A minibinder against a GNAT family N-acetyltransferase

The starting design is a helical minibinder of 87 residues that lays its first and second helices against a GNAT family N-acetyltransferase from Actinomycetes. All structures and outcomes here are computed, and none comes from an experiment.

Target: MDLVVRAAREAELERIGELTAEVYESENLAGPEYVQVLRDARSRWESPGTTLLVAFDDGAEEPEDLLGTVVFAGPGSPWRDLATGDEVEFRMLATADPARGRGVGESLVRACIDRAKRAGATRLVLSTGPQHLAAHRLYDRLGFTRVPERDWRPRSDLDLVLRAYALEL

Starting design: SLEREAEDFYDNRMFPLYYRYWEAVAELSAEGRDEEVAELRRRFEGLAEEIEARFMAIDFDNESDEQIRAKMADIAARIDELAAILQ

Computed backbone of the complex, before any changes:
């Protein structure tokens, strides 16, 4: 499998937003207002310290061929939600259904790890729902550890508690 | 692959149960039924964690398909027990 992970191009932003919104609406209990935030990939792309990463098959360049995406929230990013101090974060990891099982999520997370190291960050952090078994398995395999004292609630109207993970760099 | 089938089976069963659990807690909380919330949380999350741990312990690389399917059948039965907590 020849996957390419790279920064998003402007022509891809609409598809990135669509994929992210679809995944989060179905898998993360995102309400309609948050779904609109997720769909607006351009605001993230234009934000300081923020990189939208994309995965494609080698040689595939049409937006419709997008396999997955993730938001890397580096130093100075307003999209760091969990991260504090010298930490950086990734958010909004989304994989297209046909691309599941091909290592797309792992490739995207490894790219985030590489960027975090180049940024000189002390830790790369994330949070995810307890229901996302494949994500928990991936993060454990990649060396992330649970940080239960940093678990948090994304919605006041649900008893959903996101599980925090950290990777020491 | 069998690993993919097992993950899909788990997700298809567990996602709806988490959503039902969160709704049930929200309803009980809105009615001020705090002791019932605490008991439901303890029962549901305790069994859900056991189920997840059993899945995480499967060695898809070294166990036979027969062994994996037997473990998945046990997991399926425990998911039925989890669903019963929400009845």
């Amino acid at each position: 499998m020849d996957l390419v992970v790279r920064a998003a191009r402007e022509a891809e932003l609409e598809r990135i937003g669509e994929l992210t919104a679809e995944v989060y609406e179905s898998e993360n209990l995102a309400g309609p207002e948050y779904v609109q935030v997720l769909r607006d990939a351009r605001s993230r792309w234009e934000s300081p310290g923020t990189t939208l990463l994309v995965a494609f098959d080698d040689g595939a360049e049409e937006p419709e061929d997008l396999l997955g995406t993730v938001v890397f929230a580096g130093p100075g990013s307003p999209w760091r939600d969990l991260a504090t101090g010298d930490e950086v974060e990734f958010r909004m990891l989304a994989t297209a259904d046909p691309a599941r099982g091909r290592g797309v999520g792992e490739s995207l997370v490894r790219a985030c790890i590489d960027r975090a190291k180049r940024a000189g960050a002390t830790r790369l952090v994330l949070s995810t729902g307890p229901q996302h078994l494949a994500a928990h398995r991936l993060y454990d395999r990649l060396g992330f550890t649970r940080v239960p004292e940093r678990d948090w609630r994304p919605r006041s109207d649900l008893d959903l508690v996101l599980r925090a993970y950290a990777l020491e760099l | 692959s069998l690993e993919r089938e097992a993950e899909d089976f788990y997700d298809n069963r567990m996602f709806p149960l988490y959503y039902r659990y969160w709704e049930a807690v929200a309803e009980l909380s809105a009615e001020g039924r705090d002791e019932e919330v605490a008991e439901l949380r303890r029962r549901f999350e305790g069994l859900a964690e056991e189920i997840e741990a059993r899945f995480m312990a499967i060695d898809f690389d070294n166990e036979s398909d027969e062994q994996i399917r037997a473990k998945m059948a046990d997991i399926a039965a425990r998911i039925d027990e989890l669903a019963a907590i929400l009845q």

The binder's first helix sets Phe15, Tyr18 and Trp22 against the target's loop from Pro130 to His132. Its second helix lays Phe55 across the target's Leu133 and Arg137, and salt bridges surround this core. Each mutant is made from, and compared with, the best design so far.

Q: The binder's Tyr18 rests against the target's Pro130 and Gln131. Is binding predicted to get worse or better with Y18H?

A: Much worse, most likely. The mutant cannot be placed reliably on the target. Histidine is smaller and more polar than tyrosine, and probably covers the proline ring less well.

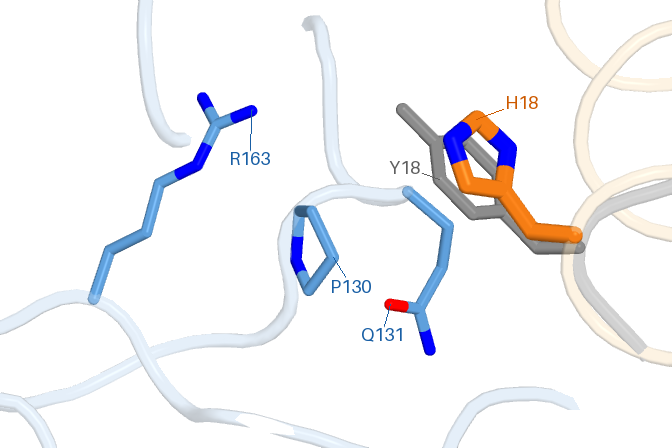
Y18H laid onto the earlier pose near the target's Pro130 and Gln131, with the old side chain gray, the new one orange and target residues blue. In every panel, a dashed line is a polar contact in that particular model; the text follows the consensus of the predictions, so the two can differ.

Q: The binder's Arg4 grazes the target's Arg100 and Gly101, and its Asp11 grazes Gln131 and Leu133. Its Glu52 pairs with the target's Arg163, and its Phe55 lies on Leu133 and Arg137. Would R4K+D11G+E52D+F55L be expected to bind better or worse?

A: Far worse, in the prediction, with no dependable pose. Glycine can destabilize a helix, and the substitutions at 52 and 55 shorten interface side chains, but this mutant cannot separate their effects.

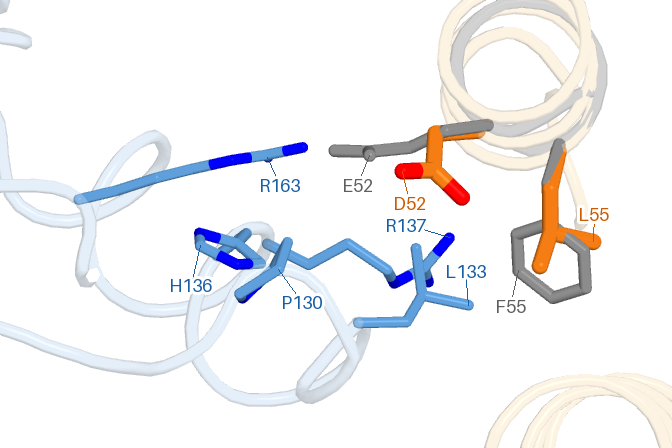
E52D and F55L laid onto the earlier pose near the target's Leu133, Arg137 and Arg163.

Q: The binder's Phe15 touches the target's Glu27, Gln131 and His132, and its Tyr18 touches Pro130 and Gln131. Its Tyr19 meets the target's Leu29 and hydrogen-bonds to the Glu27 backbone. Imagine F15Y+Y18L+Y19M. How would its predicted affinity compare?

A: It is much lower, and the placement is uncertain. Replacing Tyr18 again is a plausible cause, though the other substitutions may contribute.

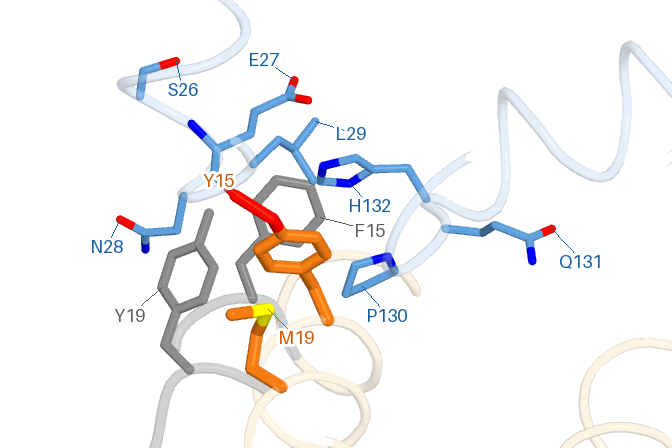
F15Y and Y19M near the target's Glu27, Leu29, Gln131 and His132.

Q: The binder's Glu52 forms a salt bridge with the target's Arg163. Does E52D alone weaken predicted binding?

A: Yes, greatly, and no convincing complex emerges. Aspartate keeps the charge but is one carbon shorter, so reach probably matters here. This substitution could by itself account for the earlier loss with R4K+D11G+E52D+F55L.

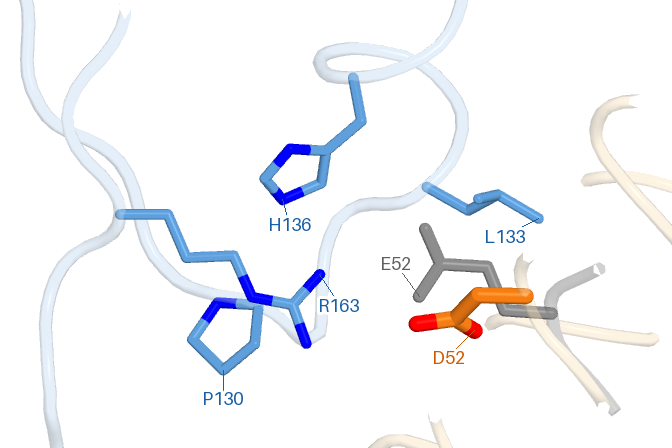
E52D near the target's Leu133, His136 and Arg163.

Q: The binder's Asp8 brushes the target's Arg100, its Tyr10 lies on Leu133, its Tyr18 on Pro130 and Gln131, and its Arg41 pairs with Asp159 close to Arg153. Does D8W+Y10L+Y18N+R41K push the computed affinity up or down?

A: Sharply down, leaving no reliable pose. A small, polar asparagine seems a poor stand-in for Tyr18, but the blame cannot be assigned to one substitution.

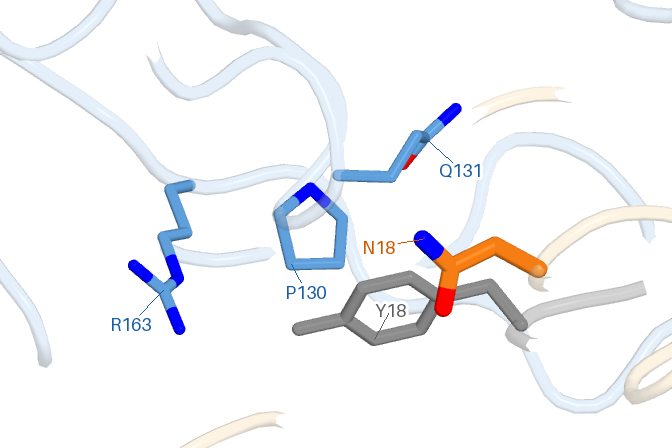
Y18N near the target's Pro130 and Gln131.

Q: The binder's Glu23 has no steady contact with the target. Is E23I predicted to bind more tightly?

A: No, binding is essentially unchanged. Ile23 only skims the target's Leu158, probably burying too little surface to matter. The binder's Asp11 gains a hydrogen bond to the target's Leu133 backbone, without evident benefit. The starting design remains the best so far.

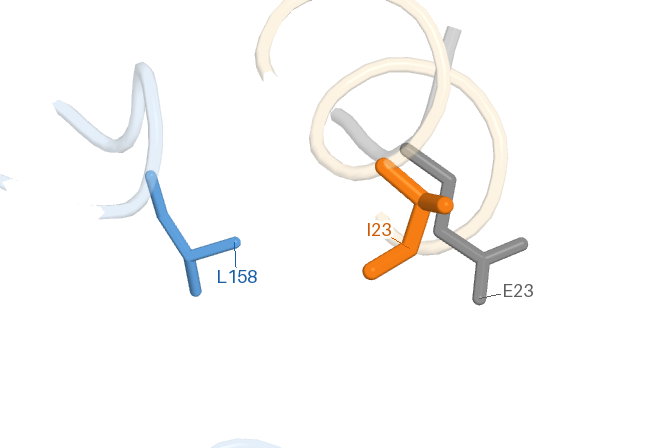
E23I near the target's Leu158.

Q: The binder's Phe9 and Asn12 make no lasting target contact, while its Phe15 touches the target's Glu27, Gln131 and His132. Is binding predicted to get worse or better with F9Y+N12D+F15I?

A: Better, most likely, and all three are carried forward. Tyr9 and Asp12 make no steady contact either, and Ile15 keeps the target's Gln131 and His132 while leaving Glu27. The binder's Asp11 now hydrogen-bonds to the backbone of the target's Leu133 and Ala134. The smaller isoleucine may let the helix settle closer, although its effect is not isolated.

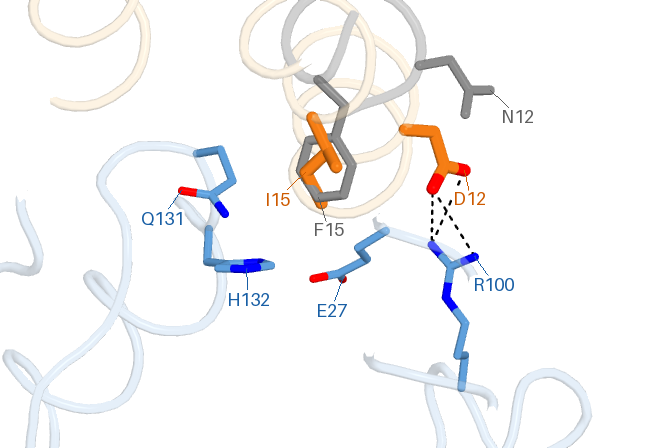
F15I and N12D near the target's Glu27, Arg100, Gln131 and His132.

Q: The binder's Glu3 pairs with the target's Arg137, which its Phe60 also touches. Its Ile15 meets the target's Gln131 and His132, and its Tyr18 meets Pro130 and Gln131. Would E3T+I15F+Y18W+F60Y be expected to bind better or worse?

A: Far worse, by computation, with no trustworthy placement. The mutant removes a salt-bridging charge and adds bulk at 15 and 18, and either could hurt. Tyr18 has now been exchanged for both smaller and larger residues, always in mutants that fare badly.

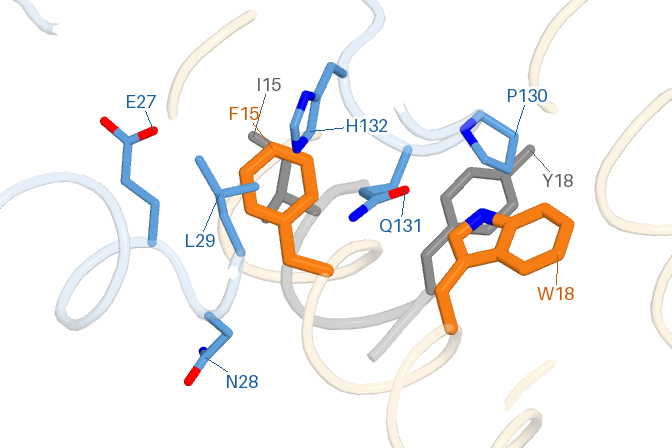
I15F and Y18W near the target's Pro130, Gln131 and His132.

Q: In the best design so far, the binder's Tyr19 leans on the target's Asn28. Imagine changing only Y19K. How would the predicted affinity compare?

A: It is higher, and Y19K is kept. Lys19 hydrogen-bonds to the backbone of the target's Glu25. The binder's Ile15 now reaches the target's Glu27, and its Arg41 settles against Asp159 as its Trp22 leaves that residue. A flexible, positive side chain plausibly suits this acidic stretch of the target.

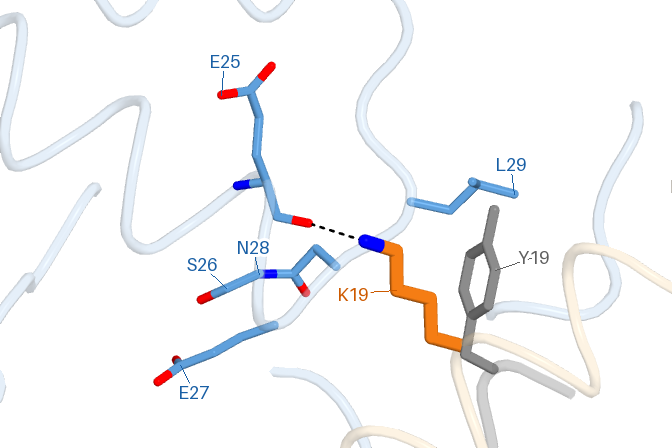
Y19K near the target's Glu25, Glu27 and Asn28.

Q: The binder's Glu3 forms a salt bridge with the target's Arg137. Does E3Y weaken predicted binding?

A: Yes, by a wide margin, and the pose becomes uncertain. Tyrosine cannot supply the negative charge that this arginine-bearing helix of the target seems to favor, and its ring may also fit poorly.

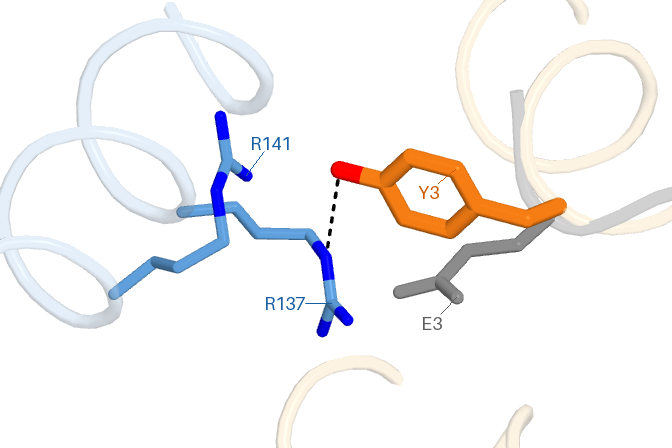
E3Y near the target's Arg137 and Arg141.

Q: The binder's Asp11 touches the target's His132 and Leu133 and hydrogen-bonds to the backbone of Leu133 and Ala134. Does D11S push the computed affinity up or down?

A: Far down. Ser11 only grazes the target's Leu133. The binder's Asp12 also loses a salt bridge to the target's Arg100, and its Lys19 loses the bond to Glu25. Aspartate probably caps the start of the target's helix, where exposed backbone NH groups welcome a negative charge. Serine is shorter and neutral, and the glycine tried earlier has no side chain to offer.

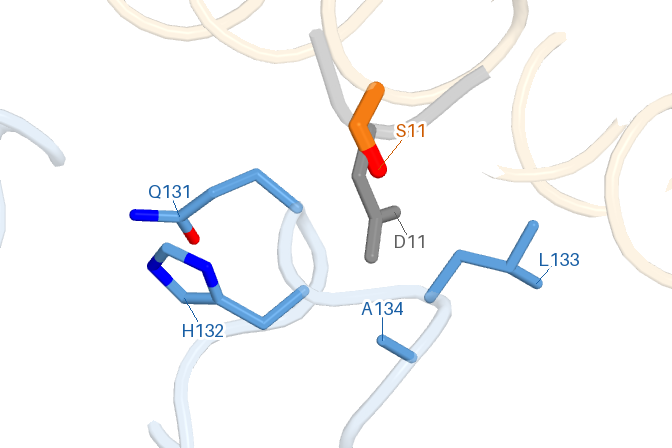
D11S near the target's His132, Leu133 and Ala134.

Q: The binder's Tyr10 lies against the target's Leu133. Is Y10S predicted to bind more tightly?

A: Yes, it is, and Y10S joins the best design so far. Ser10 still touches the target's Leu133, and the binder's Met14 now does too. The binder's Glu3 gains a salt bridge to the target's Arg141, while its Asp11 shifts its packing from Leu133 to Ala134. Removing the ring may let the helices fit more closely, apparently outweighing the loss of Lys19's bond to the target's Glu25.

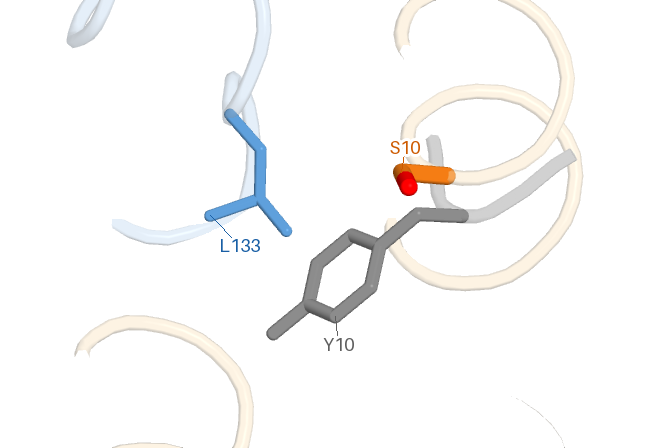
Y10S near the target's Leu133.

Q: The binder's Arg4 touches the target's Gly101, and its Glu7 touches Ala134 and pairs with Arg141. Its Glu23 brushes the target's Asn28, and its Ser29 has no steady contact. Is binding predicted to get worse or better with R4S+E7D+E23I+S29K?

A: Better, most likely, and all four are kept. Ser4 only skims the target's Gly101, Asp7 pairs with Arg137, Ile23 rests on Leu29, and Lys29 forms a salt bridge with Asp159. The binder's Tyr21 and Trp22 give up hydrogen bonds to that aspartate. Better charge matching may explain the gain, since a positive charge leaves the neighborhood of the target's Arg100 and another arrives at Asp159. No single substitution can take the credit.

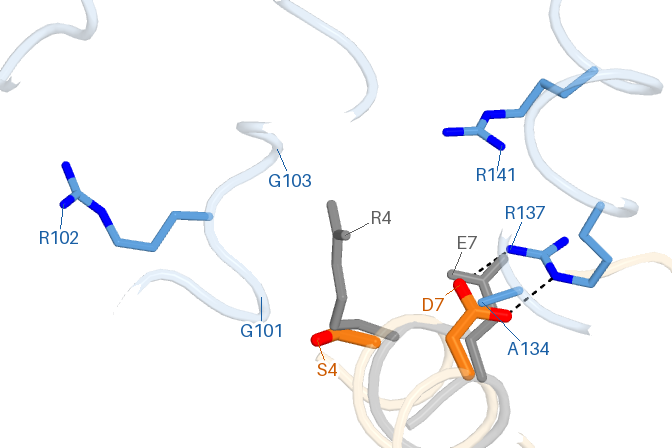
E7D and R4S near the target's Gly101, Ala134, Arg137 and Arg141.

Q: The binder's Asp7 touches the target's Ala134 and pairs with Arg137. Would D7E be expected to bind better or worse?

A: Neither; the prediction is about the same, so Asp7 stays. Glu7 keeps those contacts. The binder's Glu3 loses the target's Arg137, which instead hydrogen-bonds to the binder's backbone at Phe55, Met56 and Ile58. Either acid seems to serve, so E7D is unlikely to explain the preceding gain.

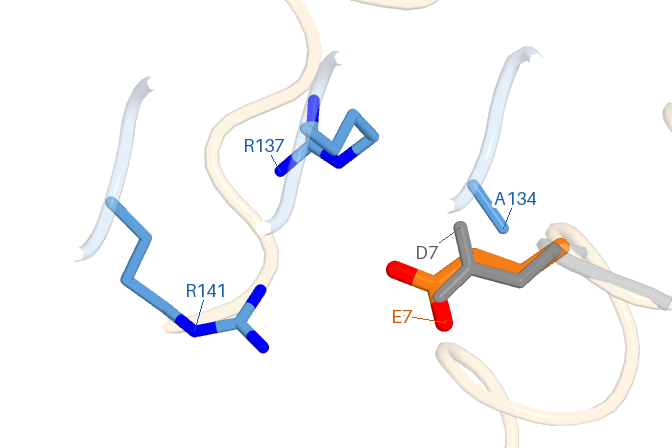
D7E near the target's Ala134, Arg137 and Arg141.

Q: The binder's Met14, Ile23 and Phe60 rest on the target's Leu133, Leu29 and Arg137, respectively. Imagine M14L+I23V+F60L. How would its predicted affinity compare?

A: It is much lower. Leu14 and Leu60 keep their partners, but Val23 hardly reaches the target's Leu29. The binder's Glu3 loses the target's Arg137, and its Ser10 loses Leu133. Shorter side chains may loosen the fit, though the contacts do not reveal which substitution matters most.

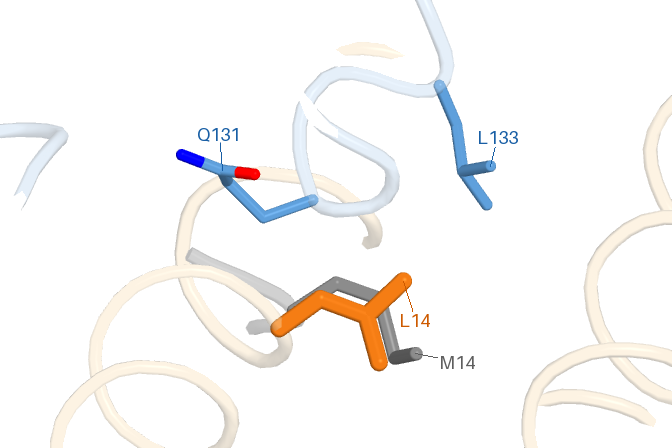
M14L near the target's Gln131 and Leu133.

The best design overall carries R4S+E7D+F9Y+Y10S+N12D+F15I+Y19K+E23I+S29K. It is predicted to bind far better than the starting design, and its interface is modelled with confidence.

Final design: SLESEADDYSDDRMIPLYKRYWIAVAELKAEGRDEEVAELRRRFEGLAEEIEARFMAIDFDNESDEQIRAKMADIAARIDELAAILQ

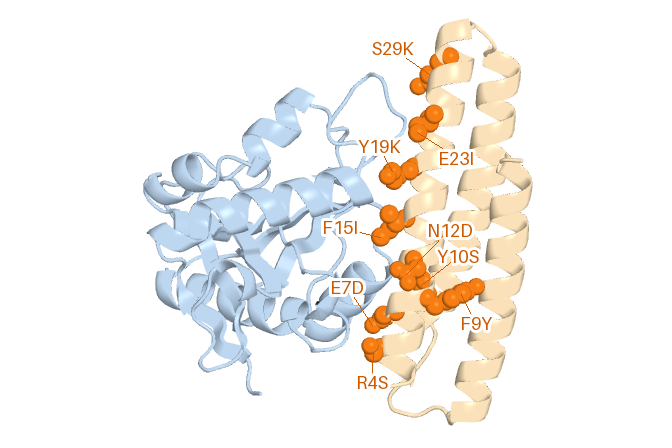
The final complex, with the target pale blue, the binder pale orange and the side chains that differ from the start as orange spheres.

The predictions favor a binder with Tyr18 against the target's Pro130 and Gln131, Asp11 at the backbone of Leu133 and Ala134, Glu52 reaching Arg163, and Glu3 near Arg137. Single substitutions at each of these binder positions carry large predicted losses. The binder's Trp22 and Phe55 also contribute packing throughout, though neither is tested alone.

Around that core, the predictions favor a small serine at binder position 10, lysine at 19 and either acid at 7. Isoleucine at 15 and 23, aspartate at 12 facing the target's Arg100, and lysine at 29 facing its Asp159 have support only in combinations. They disfavor replacing the binder's Tyr18, shortening its Glu52, removing the charge at 3 or 11, and trimming the hydrophobic side chains at 14, 23 and 60 together.